The surface this binder covered had two parts: an exposed edge of a β-sheet, and a neighbouring helical stretch lined with leucines, methionines and arginines. Both belong to the target, nascent polypeptide-associated complex protein.

Target sequence: MRGFSSRELRRLMRRLGMEMKPIENVQRVIIEAEDRNYIVEQPQVLVMSMRKGETVVQIFGKLKEEEKKEAKEALEISEEDVELVASQTGVSKEEARKALIEAEGDIAAAILLLEARKGA

The starting design was a 68-residue minibinder: PPLPYDGGDFIFIIQKGGKTKILIFPADAHPVFRRFLREVREDEPELSEEEAARLANELLSLYYFLNN

Folding the sequences together gives this model.
């Protein structure tokens, strides 16, 4: 790995004719990963283009991480609620739990979902 | 109230040699950024803080391109 001073890097940028293009008026950048999102609002964005189509995009700003809603917005579904839904519909606890998740913790809605599926 | 903030957070998307790398919060970025910012401020004291930080970010991007 080579050490570089800012003066050496600035000289290199000029000598190689590198194109540095800011992207103006960016409202936000979102990077979607499997288990979370990375969001930068009102970022400064720089695109550096090199020969052979090589590039660097730098995003500068205040980063926010958001876990995907499914992973952390799971409602506090009690075992009592699961048992109630299962007993009222005759399904397994696993099926009752899934229905409660789909119904966002609403017991009556979960029962209706499960009853509708029985008619199939 | 918001925290006092001294430079921002870094994300680099590097396309080189047919590969793409995304560096989110690289561990060594802040010391290098601060060094470049200090050097720019010493060499070009007429730049605003935003202009100096932007230049330091540009240098930082080239630095990571060359080393990755």
């Amino acid at each position: 790995m080579r050490g570089f001073s800012s003066r050496e890097l600035r000289r290199l940028m000029r000598r190689l004719g590198m194109e540095m293009k800011p992207i103006e008026n960016v409202q936000r950048v979102i990077i979607e990963a499997e288990d979370r999102n990375y969001i930068v609002e009102q970022p400064q964005v720089l695109v550096m283009s090199m020969r052979k189509g090589e590039t660097v995009v730098q995003i500068f700003g205040k980063l926010k991480e958001e876990e995907k809603k499914e992973a952390k917005e799971a409602l506090e579904i009690s075992e009592e609620d699961v048992e109630l839904v299962a007993s009222q519909t005759g399904v397994s606890k696993e099926e009752a739990r899934k229905a409660l998740i789909e119904a966002e913790g609403d017991i009556a809605a979960a029962i209706l979902l499960l009853e509708a599926r029985k008619g199939a | 109230p918001p925290l006092p903030y001294d430079g921002g957070d870094f994300i680099f998307i590097i396309q080189k040699g047919g590969k793409t790398k995304i560096l989110i919060f690289p561990a060594d970025a802040h010391p290098v950024f601060r060094r470049f910012l200090r050097e720019v401020r010493e060499d070009e004291p007429e730049l605003s803080e935003e202009e100096a930080a932007r230049l330091a970010n540009e240098l930082l991007s080239l630095y990571y391109f060359l080393n990755n």

The binder's first strand paired with the target's sheet between Thr55 and Gly61, while its two helices lay against the target's N-terminal region and the face of the sheet. All structures and binding outcomes here are computational predictions, with no experiment behind them. Each step added mutations to the running best and was compared with it.

The first step was F65L, in the binder's second helix, where Phe65 rested against the target's Met50, Glu54 and Val56. The predicted change in binding was a large decrease. Leucine still reached Met50 and Val56 but not Glu54, and the binder's Gln15 and Gly17 lost hydrogen bonds to the target. The nearby strand end may have loosened.

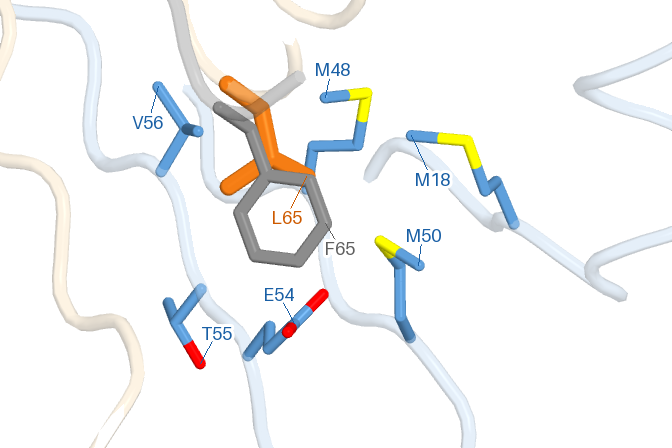
F65L beside the target's Met50, Glu54 and Val56, with the old side chain gray, the new one orange and target residues blue. These views use one predicted model apiece and draw its polar contacts as dashes; a bond that most other predictions lack is treated as absent in the text.

Next came R35P+L59F. In the binder's first helix, Arg35 hydrogen-bonded to the backbone of target Phe4; in the second, Leu59 touched target Ser6, Leu9 and Arg10. The pair seemed not to matter for predicted binding. Proline made no lasting contact, and phenylalanine traded Arg10 for Met13. Hydrogen bonds to Ser6 passed from the binder's Glu39 to its Asp43 and Glu44, perhaps offsetting the losses.

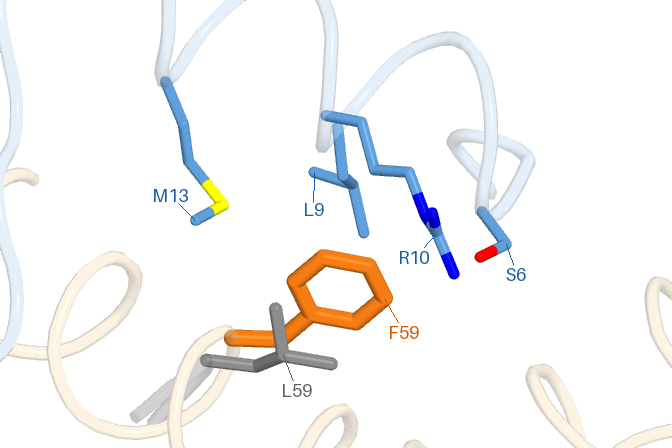
L59F with the target's Ser6, Leu9, Arg10 and Met13.

Then consider F10W, on the binder's first strand, where Phe10 lay against target Phe60. It improved predicted binding and became the running best. Tryptophan kept that aromatic contact and also reached target Gln58, so its broader ring probably covered the sheet more fully.

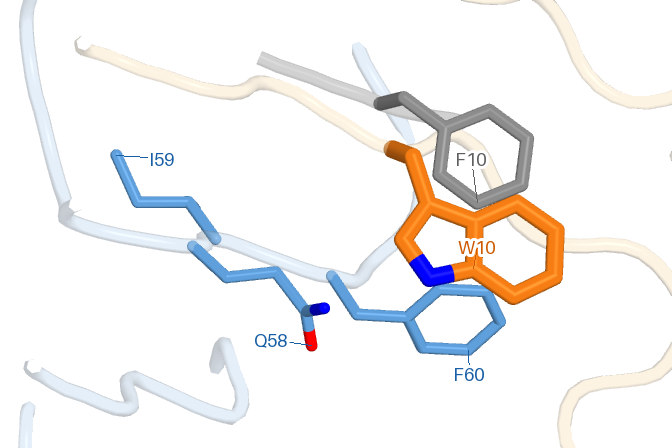
F10W with the target's Gln58, Ile59 and Phe60.

G17T+F36I changed a loop glycine whose backbone hydrogen-bonded to target Glu54, and a first-helix phenylalanine that touched target Leu9. The modelled association deteriorated. Isoleucine still met Leu9, but threonine only grazed Glu54. The loop may have needed glycine's flexibility, or the helix its larger ring; the pairing left that open.

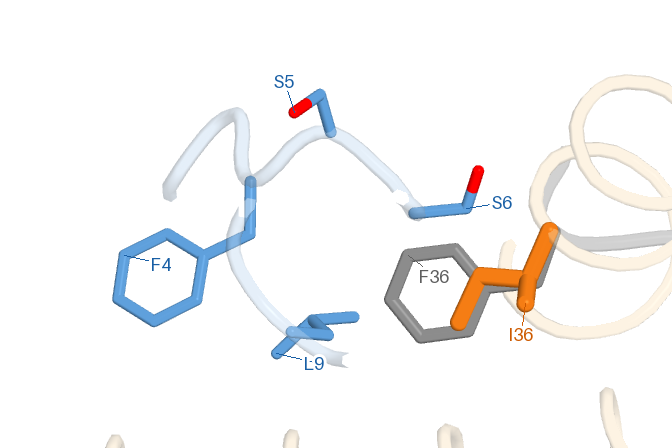
F36I with the target's Phe4, Ser6 and Leu9.

G8L put a side chain on a binder loop residue that had only brushed target Phe60 and Gly61. The computed effect on binding was negligible. Leucine settled against both, but the binder's Trp10 and Ser61 lost contacts with target Gln58, so gains and losses may have cancelled.

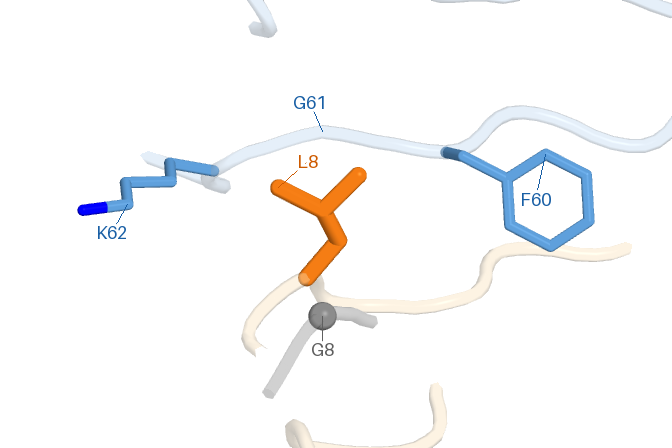
G8L with the target's Phe60, Gly61 and Lys62.

F12V+K16Y altered the binder's pairing strand, where Phe12 leaned on target Gln58 and Lys16 on target Glu54. This seemed to hurt predicted binding badly. The binder could no longer be placed with confidence, leaving no new contacts to interpret. Removing a large ring and removing a positive charge beside a glutamate were both plausible causes.

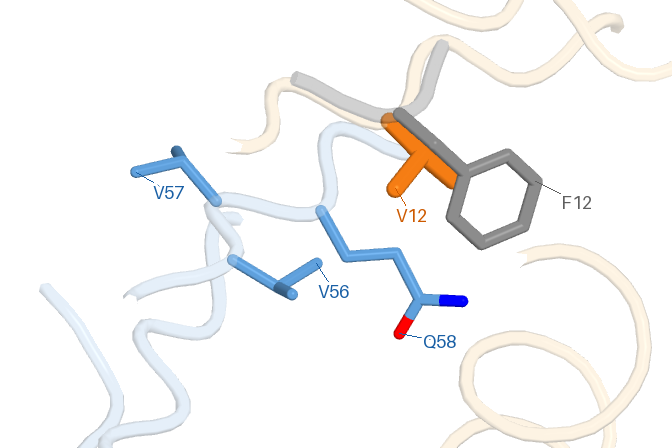
F12V with the target's Val56, Val57 and Gln58.

S61I was in the binder's second helix, where Ser61 touched target Met48 and hydrogen-bonded to target Gln58. It tended to leave predicted binding alone. Isoleucine spread across Leu46, Met48, Val56 and Gln58, and that extra hydrophobic packing may simply have paid for the lost hydrogen bond.

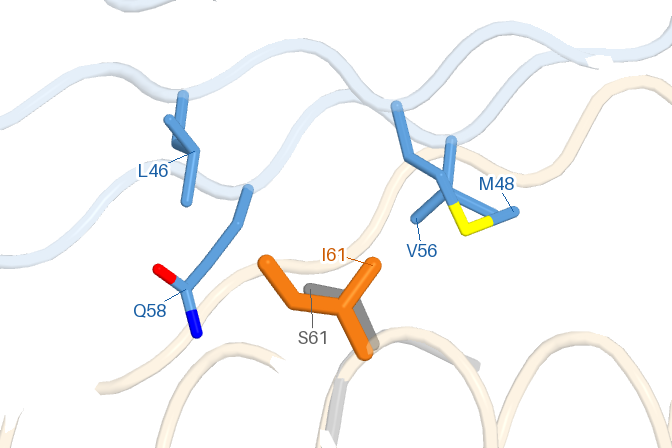
S61I with the target's Leu46, Met48, Val56 and Gln58.

W10F+I14F returned to the binder's first strand, where Trp10 covered target Gln58 and Phe60 and Ile14 met target Val56. The modelled association deteriorated sharply. Both phenylalanines kept those partners, though binder Gly17 lost its hydrogen bond to Glu54. Undoing F10W probably explained some of the drop, and a bulky ring at position 14 may have fitted poorly where a compact, strand-favoring isoleucine had been.

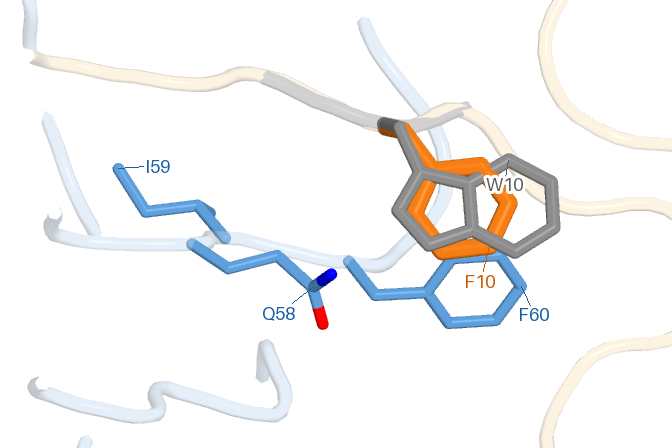
W10F with the target's Gln58, Ile59 and Phe60.

F25A+F65T replaced the binder's Phe25, a loop residue with no stable target contact, and Phe65, which lay on target Met50, Glu54 and Val56. Predicted binding increased, and both mutations joined F10W in the running best. Alanine skimmed target Leu63, threonine touched Met50 and Val56, and the binder's Ile13 and Leu59 gained packing against target Val57 and Met13, respectively.

The contacts did not explain why this differed from F65L. Leucine had touched the same partners, and both designs lost the bond from Gly17 to Glu54. Either threonine's smaller, more polar side chain or the removal of Phe25 might have let the binder sit better.

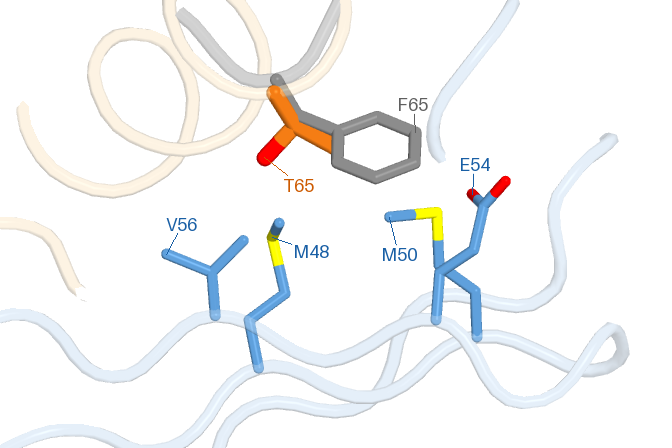
F65T with the target's Met48, Met50, Glu54 and Val56.

N57Q lengthened a residue in the binder's second helix that hydrogen-bonded to target Gln58 through both backbone and side chain. It seemed to make little difference to predicted binding. Glutamine kept both bonds and also touched target Leu46, suggesting there was room for a longer amide but little to gain from it.

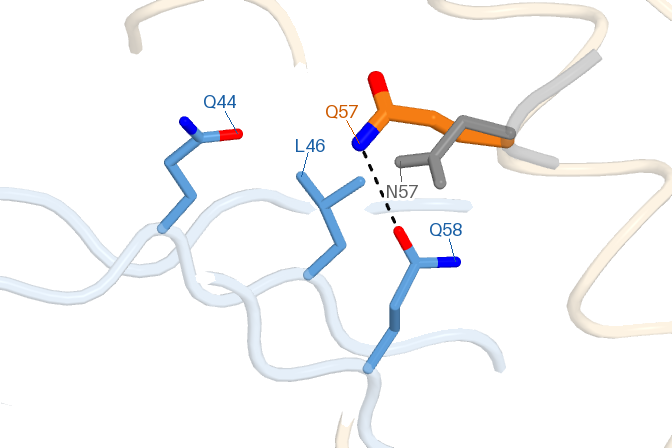
N57Q with the target's Gln44, Leu46 and Gln58.

Consider also G7D+N57L, which changed a binder loop glycine that grazed target Lys62, along with the same asparagine bonded to Gln58. Predicted binding stayed about level. Aspartate remained on the fringe, forming no salt bridge with Lys62. Leucine kept the backbone bond and rested on Leu46 and Gln58, so the side-chain hydrogen bond appeared replaceable.

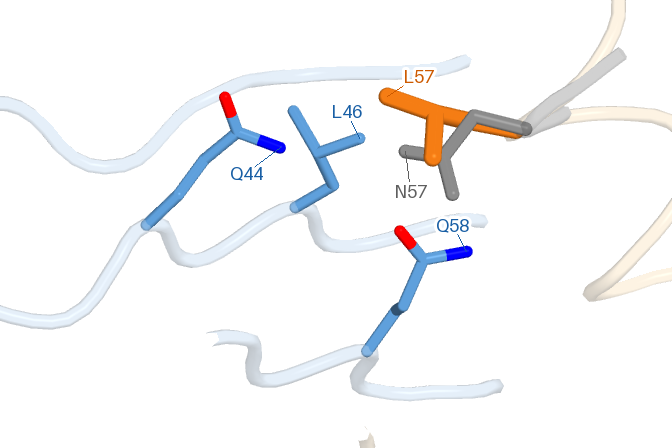
N57L with the target's Gln44, Leu46 and Gln58.

Y5F removed a hydroxyl from the binder's N-terminal loop, where Tyr5 made only glancing contact with target Phe60. The modelled association held. Phenylalanine lay more fully against Phe60, Gly61 and Lys62, but as with G8L, extra packing from this loop seemed to count for little.

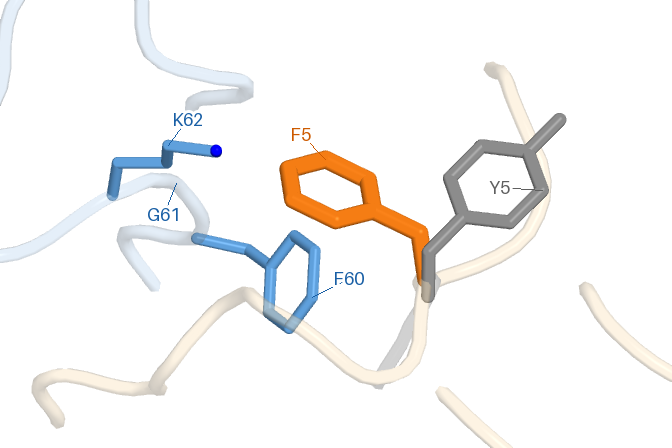
Y5F with the target's Phe60, Gly61 and Lys62.

R35I+N57E changed both binder helices, at the arginine bonded to the backbone of target Phe4 and the asparagine bonded to target Gln58. The result was a large decrease in predicted binding. The binder shifted on the target: Ile35 now met Met50 and Glu54, Glu57 had no consistent partner, and binder Phe36 and Glu39 left target Leu9 and Ser6. Since Arg35 had been replaced earlier without a net cost, the new charge at position 57 was a reasonable suspect, though the isoleucine could also have favored the shift.

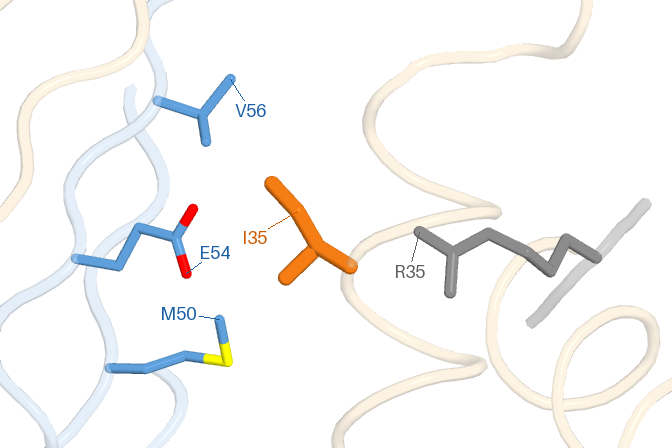
R35I with the target's Met50, Glu54 and Val56, the old binder overlaid on the new pose.

F12H+N57T changed two binder residues that met target Gln58, Phe12 by packing and Asn57 by hydrogen bonding. This seemed to hurt predicted binding considerably. Histidine still touched Gln58 and even hydrogen-bonded to it, while threonine hardly reached Leu46 or Gln58 and lost the backbone bond. A more polar ring may have been a poor substitute for phenylalanine, and β-branched threonine may have suited the helix badly; neither was tested alone.

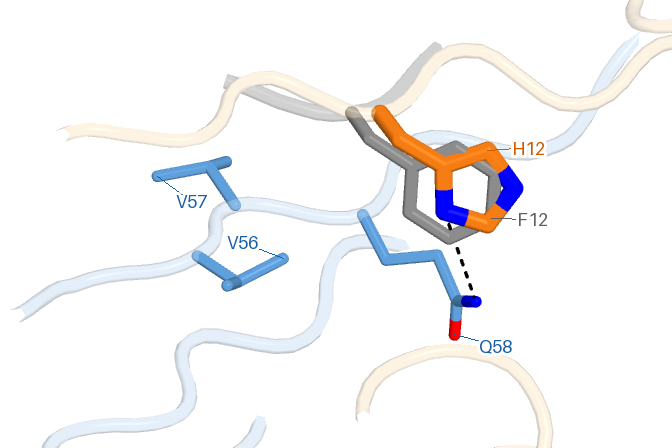
F12H with the target's Val56, Val57 and Gln58.

D9E+D43S involved the binder's Asp9, paired through its backbone with target Gly61, and Asp43, which formed a salt bridge with target Arg7. Together they tended to leave predicted binding unchanged. Glutamate preserved the pairing and touched Leu63, while serine gave up the salt bridge and just brushed Arg10. That bridge was probably dispensable, unless the Leu63 contact made up for it.

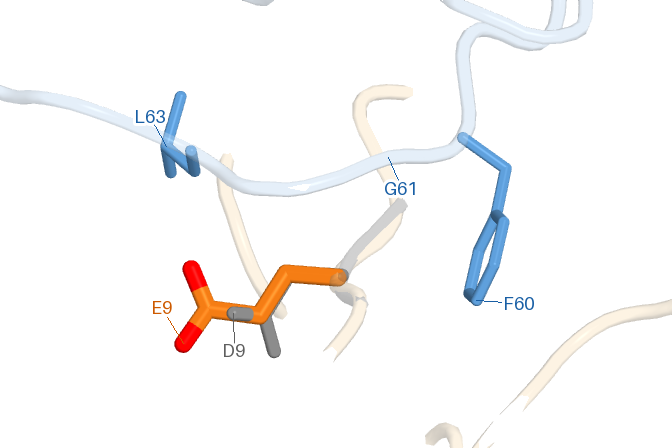
D9E with the target's Phe60, Gly61 and Leu63.

L66V shortened a side chain near the end of the binder's second helix, where Leu66 touched target Phe4. The modelled association seemed to hold. Valine still reached Phe4, and the binder's Leu62 and Tyr63 picked up target Leu12 and Leu9, respectively. A smaller hydrophobic residue was apparently enough.

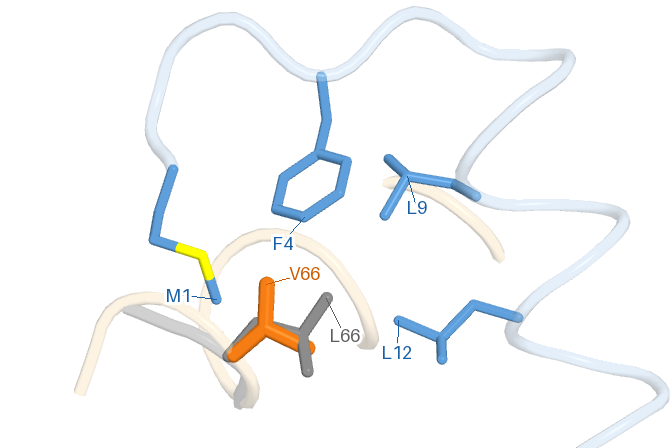
L66V with the target's Met1, Phe4, Leu9 and Leu12.

The best design overall therefore carried F10W+F25A+F65T. Its predicted binding was far better than that of the starting design, and its interface was modelled with confidence.

Final sequence: PPLPYDGGDWIFIIQKGGKTKILIAPADAHPVFRRFLREVREDEPELSEEEAARLANELLSLYYTLNN

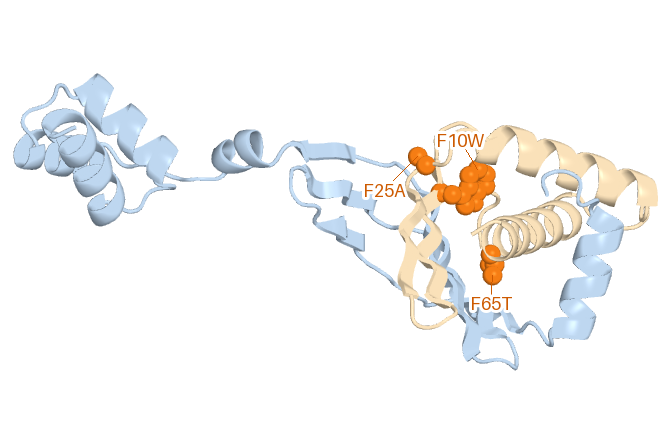
The final complex, with the target pale blue, the binder pale orange and the side chains that differ from the start as orange spheres.

For this target, the predictions favored a binder strand that paired through residues 9, 11, 13 and 15 with target Gly61, Ile59, Val57 and Thr55. Between those residues, they favored tryptophan at position 10 over target Phe60, phenylalanine at 12 against Gln58, and isoleucine at 14 against Val56. The preferences at 12 and 14 rested on paired mutations, as did the benefit of alanine at 25 and threonine at 65, which are best kept together.

On the helical side, the best model set hydrophobic binder residues at 36, 59, 62 and 66 against the patch around target Phe4, Leu9 and Met13, with acidic residues at 39, 43 and 44 near Ser6, Arg7 and Arg10. Binder position 57 accepted asparagine, glutamine or leucine, each of which kept its backbone bond to target Gln58.

The predictions argued against leucine at binder position 65 and, less directly, against a small or polar residue at 12, a bulky ring at 14, and glutamate or threonine at 57. They gave no reward for extra packing from the binder's N-terminal loop.